Substitutions in a minibinder against a Eubacteriales nuclease domain protein

The starting design was a 79-residue minibinder that lay with two helices and their connecting loop against the Phage-Barnase-EndoU-ColicinE5/D-RelE like nuclease 4 domain-containing protein from Eubacteriales. All structures and effects on binding described here were computed, and none was measured.

Target sequence: MTKYNKQQAISIIIDCAAKYEENLNGYQLLFILKDKHKHISSLEVSFYPYNFLHLTGIKLIDGTTATDFYKRCLNHKLSPEDFSFASDGTTQLKLEILPQLMLKNISAKMVGDFNGCNPKLYTEKLTGGVKACLGFVKTHRAEYVPNTVLNTDIRTVTKISQQVIATYRRKNSTSPYQELVYKAKKIDWDTITFPKEYDYLTKPGKDGA

Starting binder sequence: LTPLPKDLSPEELDELAIEVQFLREIFEDDPEENLEFAAAALRDVLGKIGLPDRAIDISSPDALRAAFSEVQRVIREGQ

In silico complex, binder last:
């Protein structure tokens, strides 16, 4: 059973492309992470125009590049003849949760390493929560970029889950992080030591971060 | 008072106690927002301790908090 026809899928994809452009494209996110032993770590991820196609789960019919696909979506130039749904039915599942991942903080409550539960799935790190996960792979430039969307609980696809306690973003990779886009509500920040590379960051405060 | 139905080593019980406390802290960070996540996580813990069919009351944050306390008590008594 298909949840969306192609026109409905186009509407979702175009809206999500606009939100991706507004919130994510050209940004890096820094997640500050706390594990069950209270150890603090970090994960940095980056978002580029060519990453958007892979998040939709559609298959392009012509030779359009991933970057050109993104530009067409921003210009509202996507038609039913340009793509097909994945034969395994996953496109419908991805489109259902894609809008909530197009936020500045990508709805990331947890981060974990891929547990290998599907040997055909290539991803390394996942962010997410109960219903929506974004998977990331490391590029040859040693950057994590998004490569897939999973409509599942993060606990089913990860083996070491950590709580996201703060998320920062920046647009210029040579500038320090500064903008806070998410914080956990009940963290005792006086007990938190950021990784040395990021100890310049102002920690979120109860009332003033 | 129910003893643990599954044989777990002292090391496994210690790790599970740490895990449940971690999950509870995530729940308490935003109980309304994290209710569904925490309930699913606690159900997985119930499976690990051999109580997969134990009902969890997810009708409110207070109900789930009580469920966490009960699971933590059961684990502690197995230690």
């Amino acid at each position: 059973m298909t949840k969306y026809n192609k026109q409905q899928a186009i509407s979702i994809i175009i809206d999500c492309a606009a939100k991706y452009e507004e919130n994510l494209n050209g940004y890096q996110l820094l997640f500050i992470l706390k594990d069950k032993h209270k150890h603090i770590s970090s994960l940095e991820v980056s978002f580029y125009p060519y990453n958007f196609l892979h998040l939709t789960g559609i298959k392009l019919i012509d030779g359009t590049t991933a970057t050109d696909f993104y530009k067409r979506c921003l210009n509202h130039k996507l038609s039913p003849e340009d793509f097909s749904f994945a034969s395994d039915g996953t496109t419908q599942l991805k489109l259902e949760i894609l809008p909530q991942l197009m936020l500045k903080n990508i709805s990331a409550k947890m981060v974990g390493d891929f547990n290998g539960c599907n040997p055909k799935l290539y991803t390394e790190k996942l962010t997410g929560g109960v219903k929506a996960c974004l998977g990331f792979v490391k590029t040859h430039r040693a950057e994590y970029v998004p490569n897939t969307v999973l409509n599942t609980d993060i606990r089913t696809v990860t083996k070491i889950s950590q709580q996201v306690i703060a998320t920062y973003r920046r647009k210029n990779s040579t500038s320090p992080y500064q903008e806070l886009v998410y914080k956990a509500k009940k963290i005792d920040w006086d007990t938190i030591t950021f990784p040395k590379e990021y100890d310049y960051l102002t920690k979120p405060g109860k009332d003033g971060a | 008072l129910t003893p643990l139905p599954k044989d777990l080593s002292p090391e496994e019980l210690d790790e599970l106690a740490i895990e449940v406390q971690f999950l509870r802290e995530i729940f308490e960070d935003d109980p309304e927002e994290n209710l569904e996540f925490a309930a699913a996580a606690l159900r997985d813990v119930l499976g690990k301790i051999g109580l997969p069919d134990r009902a969890i009351d997810i009708s409110s944050p207070d109900a789930l908090r009580a469920a966490f306390s009960e699971v933590q008590r059961v684990i502690r008594e197995g230690q």

On the binder's first helix, Ile18, Phe22 and Ile26 formed a nonpolar stripe running from target Lys36 and His37 to target Met110 and Gln163. Binder Glu15, Glu25 and the loop residue Asp30 made salt bridges with target Lys36, Lys38 and Lys185, respectively, while binder Glu28 and Asp29 met the target loop around Lys186. On the second helix, Phe37 rested against target Met110, Gly129, Val130 and Arg155. Binder Glu33 and Asn34 engaged target Lys109, and binder Asp44 paired with target Arg155.

Each mutant carried two binder substitutions and was compared with the running best, initially the starting design.

(1) Asp29→Asn + Ala55→Pro was predicted to bind much more weakly. Binder Asp29, in the first helix, had hydrogen-bonded to the backbone of target Lys185 and Lys186. Asn kept the first bond and added one to target Gln163, but lost the Lys186 bond and the contact with target Ala184. A carboxylate can accept hydrogen bonds at both oxygens and may suit this lysine-rich loop better than a neutral amide. Binder loop position 55 had no lasting target contact before or after, although proline could have affected the fold.

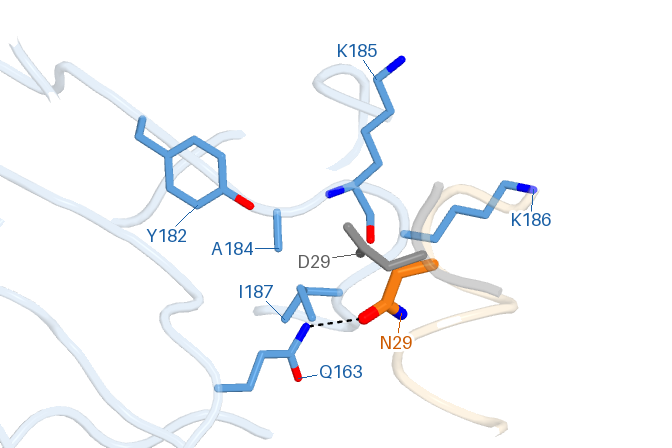
Asp29→Asn near target Gln163, Ala184, Lys185 and Lys186, with the old side chain in gray, the new one in orange and target residues in blue. Throughout, dashed lines are the polar contacts of just the one model drawn; the description keeps to bonds found in a majority of the models.

(2) With Glu28→Asp + Ala41→Leu, predicted binding was weaker. The shorter Asp lost the backbone hydrogen bond between binder position 28 and target Lys186. In the second helix, Ala41 had lain against target Arg155, whereas Leu found no stable partner. Binder Glu25 gained a salt bridge to target Lys34, but binder Asp44 lost its bridge to target Arg155, and contacts with target Gly129 and Val130 diminished. The bulkier leucine may have shifted the second helix.

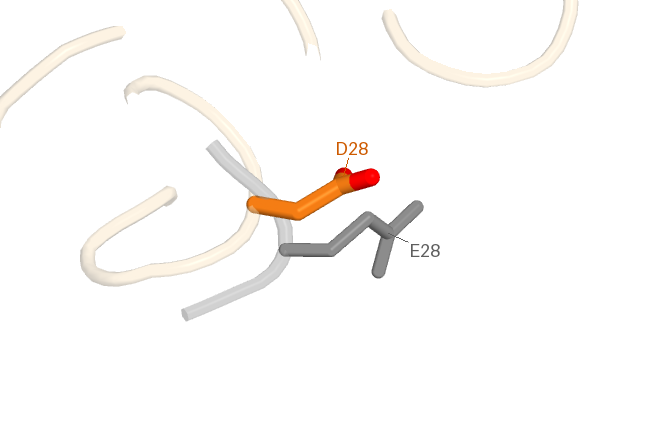
Glu28→Asp on the binder, with no target residue close enough to be drawn.

(3) Glu28→Gln + Asp44→Gly gave a poorer predicted binder. Gln preserved the backbone hydrogen bond to target Lys186, but Gly, having no side chain, gave up the salt bridge to target Arg155. That was the clearest loss, though removing two negative charges near a basic surface and placing flexible glycine in a helix could also have contributed.

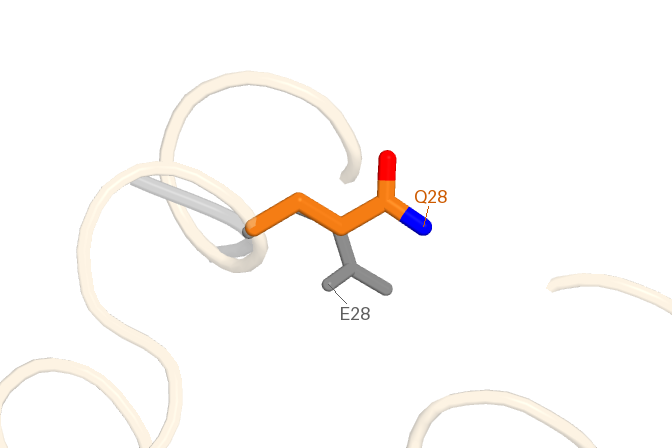
Glu28→Gln on the binder, with no target residue within drawing range.

(4) Glu19→Ser + Phe22→Tyr was predicted to strengthen binding. In the first helix, Glu19 had only grazed target Lys36, whereas Ser hydrogen-bonded to it. Phe22 had lain against target Asp35, Lys36, Gln162 and Gln163. Tyr settled against target Lys34, Asp35 and Lys36 and hydrogen-bonded to the backbone of target Lys34 and Gln163. Its hydroxyl plausibly satisfied backbone groups that a plain aromatic ring could not. Binder Glu15 also gained a hydrogen bond to target His37. Both substitutions were carried forward in the new running best.

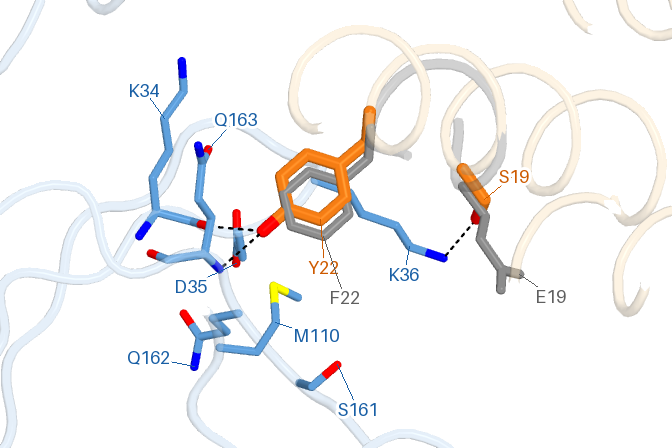
Phe22→Tyr and Glu19→Ser with target Lys34, Asp35, Lys36, Gln162 and Gln163.

(5) Ile26→Gln + Glu33→Gln was far less likely to bind, by the model, and no reliable bound arrangement emerged. Binder Ile26 had sat against target Met110 and Gln163, and Glu33, in the second helix, had formed a salt bridge with target Lys109. The mutant put a polar amide beside the methionine and neutralized the lysine's partner. Either could have been costly, but the new contacts were too uncertain to interpret.

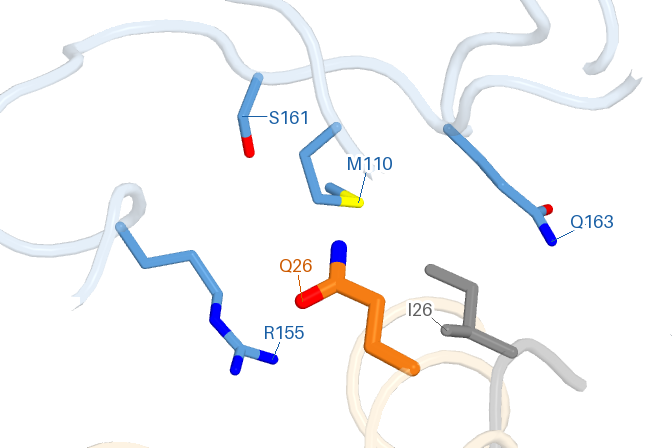
Ile26→Gln near target Met110, Arg155, Ser161 and Gln163.

(6) Ser19→Arg + Glu33→Pro was predicted to weaken binding greatly, and the model could not place the binder with confidence. Arg replaced the hydrogen-bonding partner of target Lys36 with a long, positive side chain likely to repel it. Pro removed the acid that had paired with target Lys109 and may also have distorted the second helix.

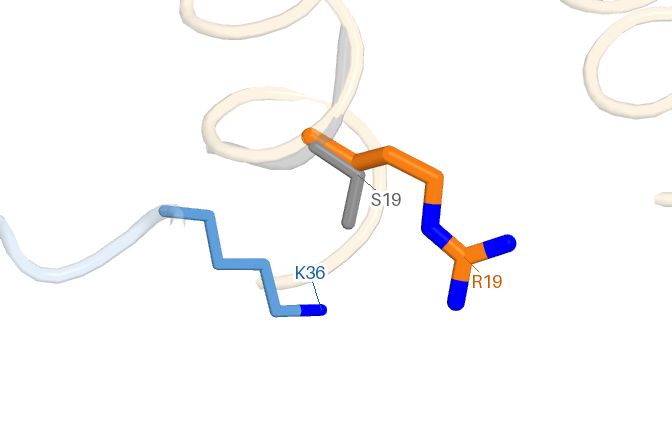
Ser19→Arg beside target Lys36, with the mutant overlaid on the pose of the running best.

(7) Glu36→Asn + Ala40→Val was predicted to bind more weakly. Both lay in the second helix. Glu36 had rested on target Val130, which the shorter Asn scarcely reached. Ala40 had only brushed target Asp153 and Arg155, while Val pressed against the arginine. Binder Phe37 gained a backbone hydrogen bond to target Arg155, but binder Asp44 lost its salt bridge there. The branched valine may have nudged the arginine away from its charged partner.

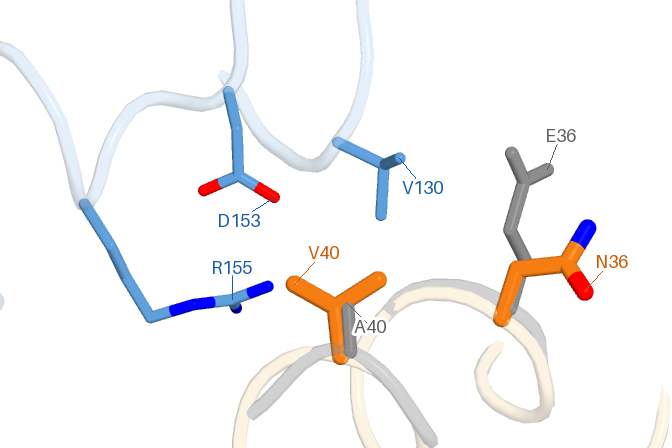
Ala40→Val and Glu36→Asn with target Val130, Asp153 and Arg155.

(8) Glu33→Pro + Ala40→Leu was a much poorer predicted binder, with no dependable placement on the target. Pro again removed the partner of target Lys109, and Leu added bulk where Ala had just reached target Asp153 and Arg155. Crowding was possible, but the same proline had accompanied a similar result in mutant 6, so the leucine's share was unclear.

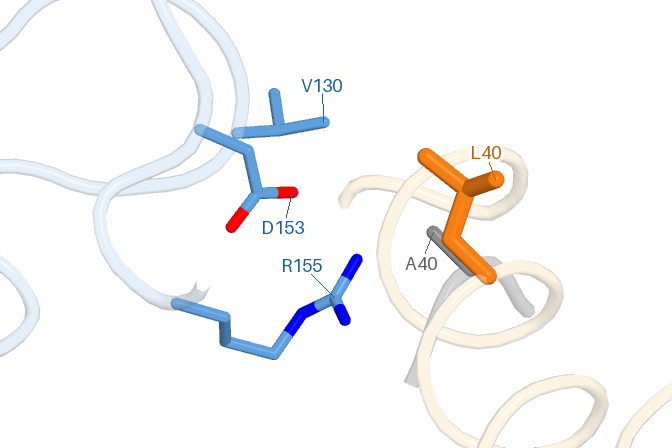
Ala40→Leu near target Val130, Asp153 and Arg155, with the mutant superimposed on the pose of the running best.

(9) For Asp29→Asn + Asp44→Ala, predicted binding was far weaker. As in mutant 1, Asn bonded to target Gln163 and the Lys185 backbone but no longer to the Lys186 backbone. Ala could not maintain the salt bridge to target Arg155. The recurrence of a large decline with Asn29 suggested that the aspartate mattered, although it was never changed alone.

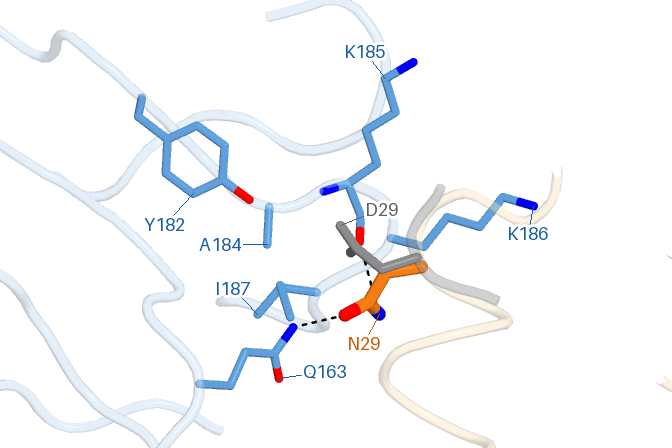
Asp29→Asn with target Gln163 and the target loop residues Ala184, Lys185 and Lys186.

(10) Tyr22→Phe + Ile26→Leu was predicted to bind much more weakly. Phe returned to its original contacts, without the hydrogen bonds to the backbone of target Lys34 and Gln163, and binder Glu15 lost its bond to target His37. Leu touched target Met110 and Gln163 just as Ile had. The second helix, however, lost contact with target Gly129 and Val130 through binder Phe37 and Glu36, respectively, while Phe37 gained target Asp153. Leucine's different branching may have altered how the helices sat.

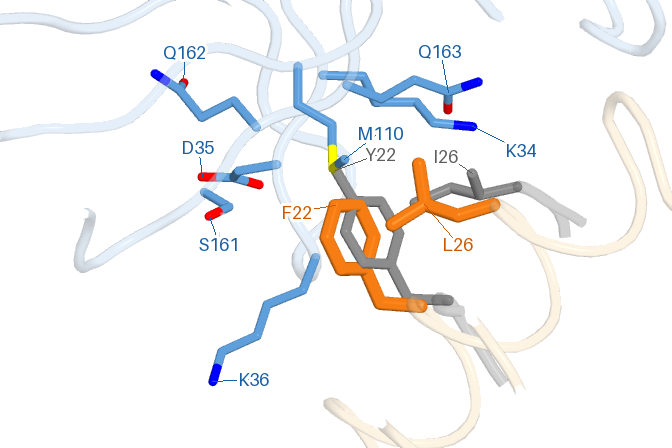
Tyr22→Phe and Ile26→Leu with target Lys34, Lys36, Met110, Gln162 and Gln163.

(11) Tyr22→Phe + Ala40→Ser was less likely to bind, by the model. Ser added a hydrogen bond to target Arg155, but the tyrosine's backbone bonds and the link from binder Glu15 to target His37 again disappeared. Together with mutant 10, this supported a role for the tyrosine hydroxyl. The milder decline here hinted that Leu26 had carried its own cost, or that Ser40 partly compensated.

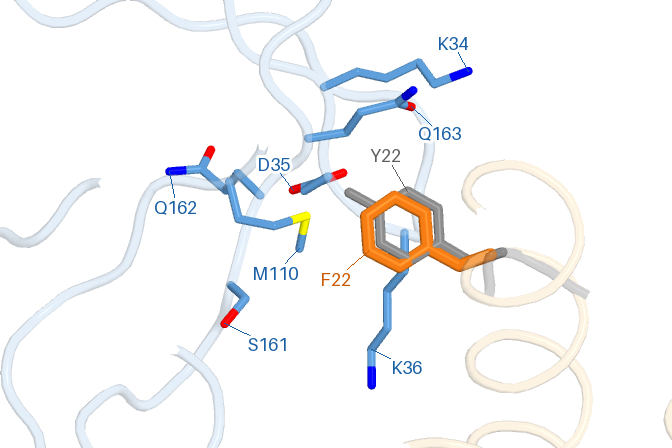
Tyr22→Phe near target Lys34, Asp35, Lys36 and Gln163.

(12) Ser19→Asp + Asp30→Gln was predicted to weaken binding sharply. Asp turned the hydrogen bond with target Lys36 into a salt bridge, while binder Glu15 lost its bond to target His37. In the binder's loop, Gln still touched target Lys185 and bonded to target Tyr182, but the salt bridge to Lys185 was gone. Charge pairs were apparently not interchangeable, perhaps because target Lys36 already had an acidic partner in binder Glu15.

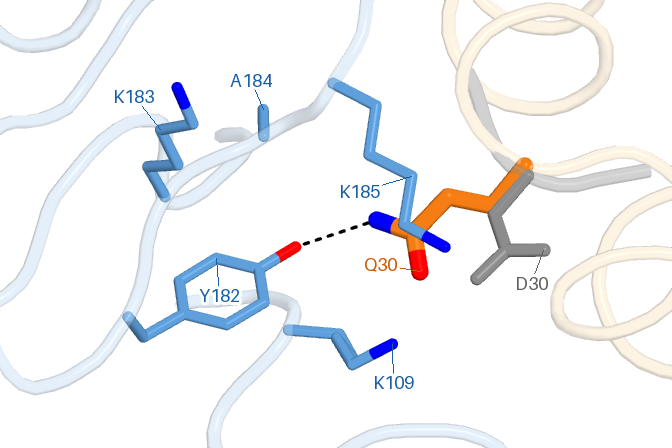
Asp30→Gln with target Lys109, Tyr182 and Lys185.

(13) Glu15→Gln + Ser19→Asn gave a far poorer predicted binder. Binder Glu15 had made a salt bridge with target Lys36 and a hydrogen bond with target His37, whereas Gln kept only a glancing contact with the lysine. Asn preserved the hydrogen bond made by Ser19 and also lay against that lysine. Loss of the Glu15 charge was therefore the likelier cause.

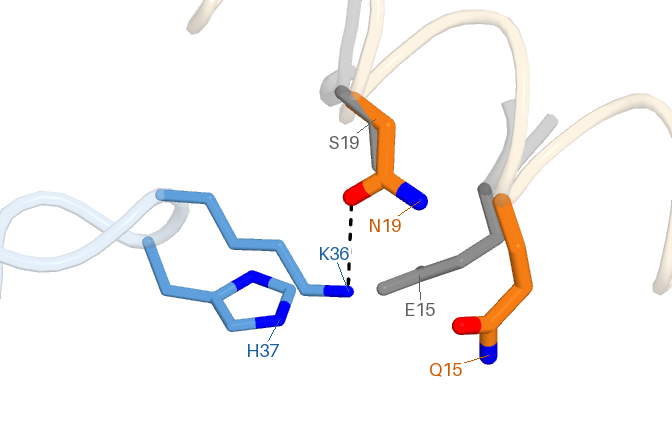
Glu15→Gln and Ser19→Asn beside target Lys36 and His37.

(14) Leu35→Tyr + Ala40→Gly was predicted to bind more tightly. Gly made a backbone hydrogen bond with target Arg155, which Ala had only skimmed, and the salt bridge from binder Asp44 survived. Removing the methyl group may have let the second helix approach the arginine more closely, although binder Phe37 lost contact with target Gly129. Position 35, in the same helix, had no persistent target contact as either Leu or Tyr, but an indirect contribution could not be excluded. This mutant became the running best, retaining Ser19 and Tyr22.

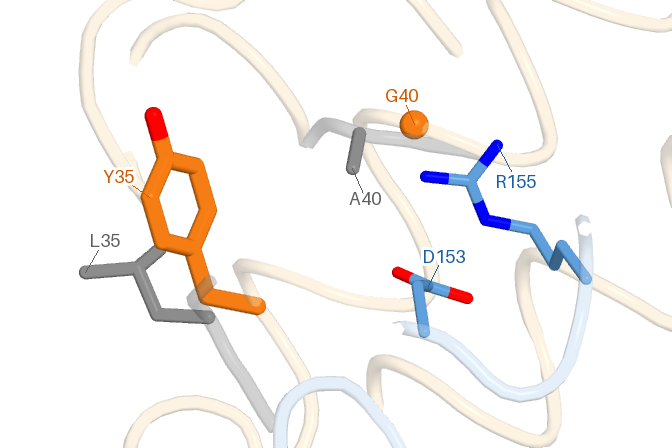
Ala40→Gly and Leu35→Tyr, with target Asp153 and Arg155.

(15) Asp29→Tyr + Phe37→Leu was much less likely to bind, by the model, and its position on the target was uncertain. Tyr put a large ring where a compact carboxylate had bonded to the backbone of target Lys185 and Lys186. Leu reduced the nonpolar surface that had covered target Met110, Val130 and Arg155. Either change could have undermined the fit.

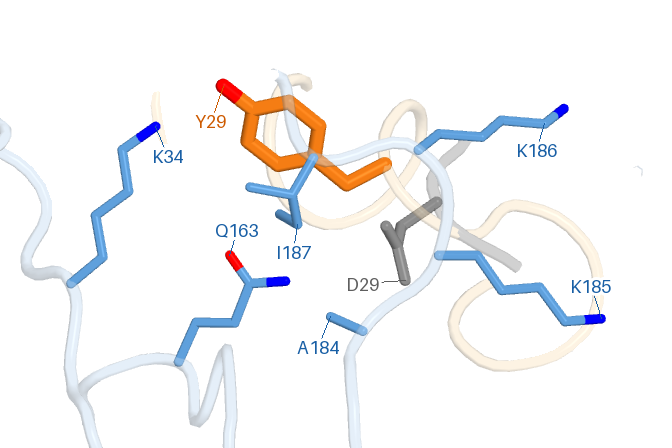
Asp29→Tyr near target Gln163, Ala184, Lys185 and Lys186.

(16) With Tyr22→Glu + Ala41→Leu, predicted binding was much weaker, and the model found no convincing complex. Glu removed the ring that had rested on target Lys34, Asp35 and Lys36, and may have been repelled by that aspartate. Leu enlarged a position that had lightly touched target Arg155, a substitution also present in mutant 2.

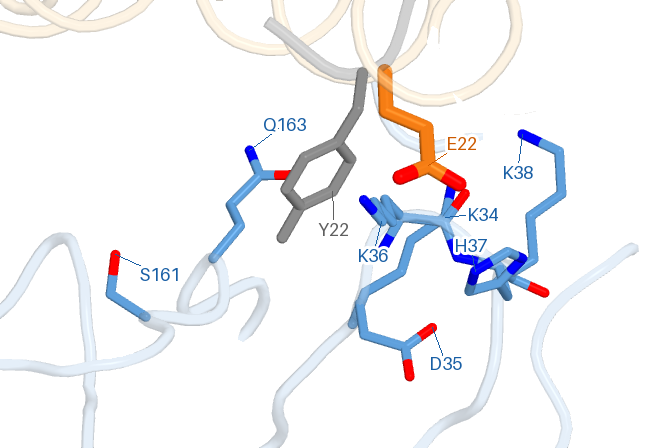
Tyr22→Glu near target Lys34, Asp35, Lys36 and Gln163, with the mutant laid over the pose of the running best.

The best design overall was mutant 14, carrying Glu19→Ser + Phe22→Tyr + Leu35→Tyr + Ala40→Gly. It was predicted to bind much more tightly than the starting design, and its interface was modelled with confidence.

Final binder sequence: LTPLPKDLSPEELDELAISVQYLREIFEDDPEENYEFAAGALRDVLGKIGLPDRAIDISSPDALRAAFSEVQRVIREGQ

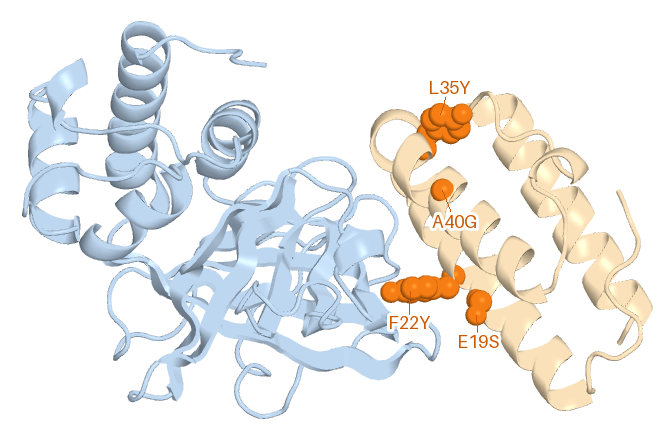
The whole final complex, with the target in pale blue, the binder in pale orange and side chains that differ from the start as orange spheres.

Because substitutions came in pairs, preferences at single positions remained inferences. The predictions favored a nonpolar core of binder Ile18, Ile26 and Phe37, with Tyr22 supplying both a ring and backbone hydrogen bonds to the target. Around this core they favored acids: binder Glu15 for target Lys36, Asp29 and Asp30 for the target's Lys185 loop, and Asp44 for target Arg155. Small residues did best at binder positions 19, 40 and 41, namely Ser, Gly and Ala. Every mutant that replaced binder Glu33 fared much worse, although its salt bridge was not among the final design's contacts. The changes to avoid, on these predictions, were neutralizing the interface acids, disturbing the core, putting proline at binder position 33 and adding bulk opposite target Arg155.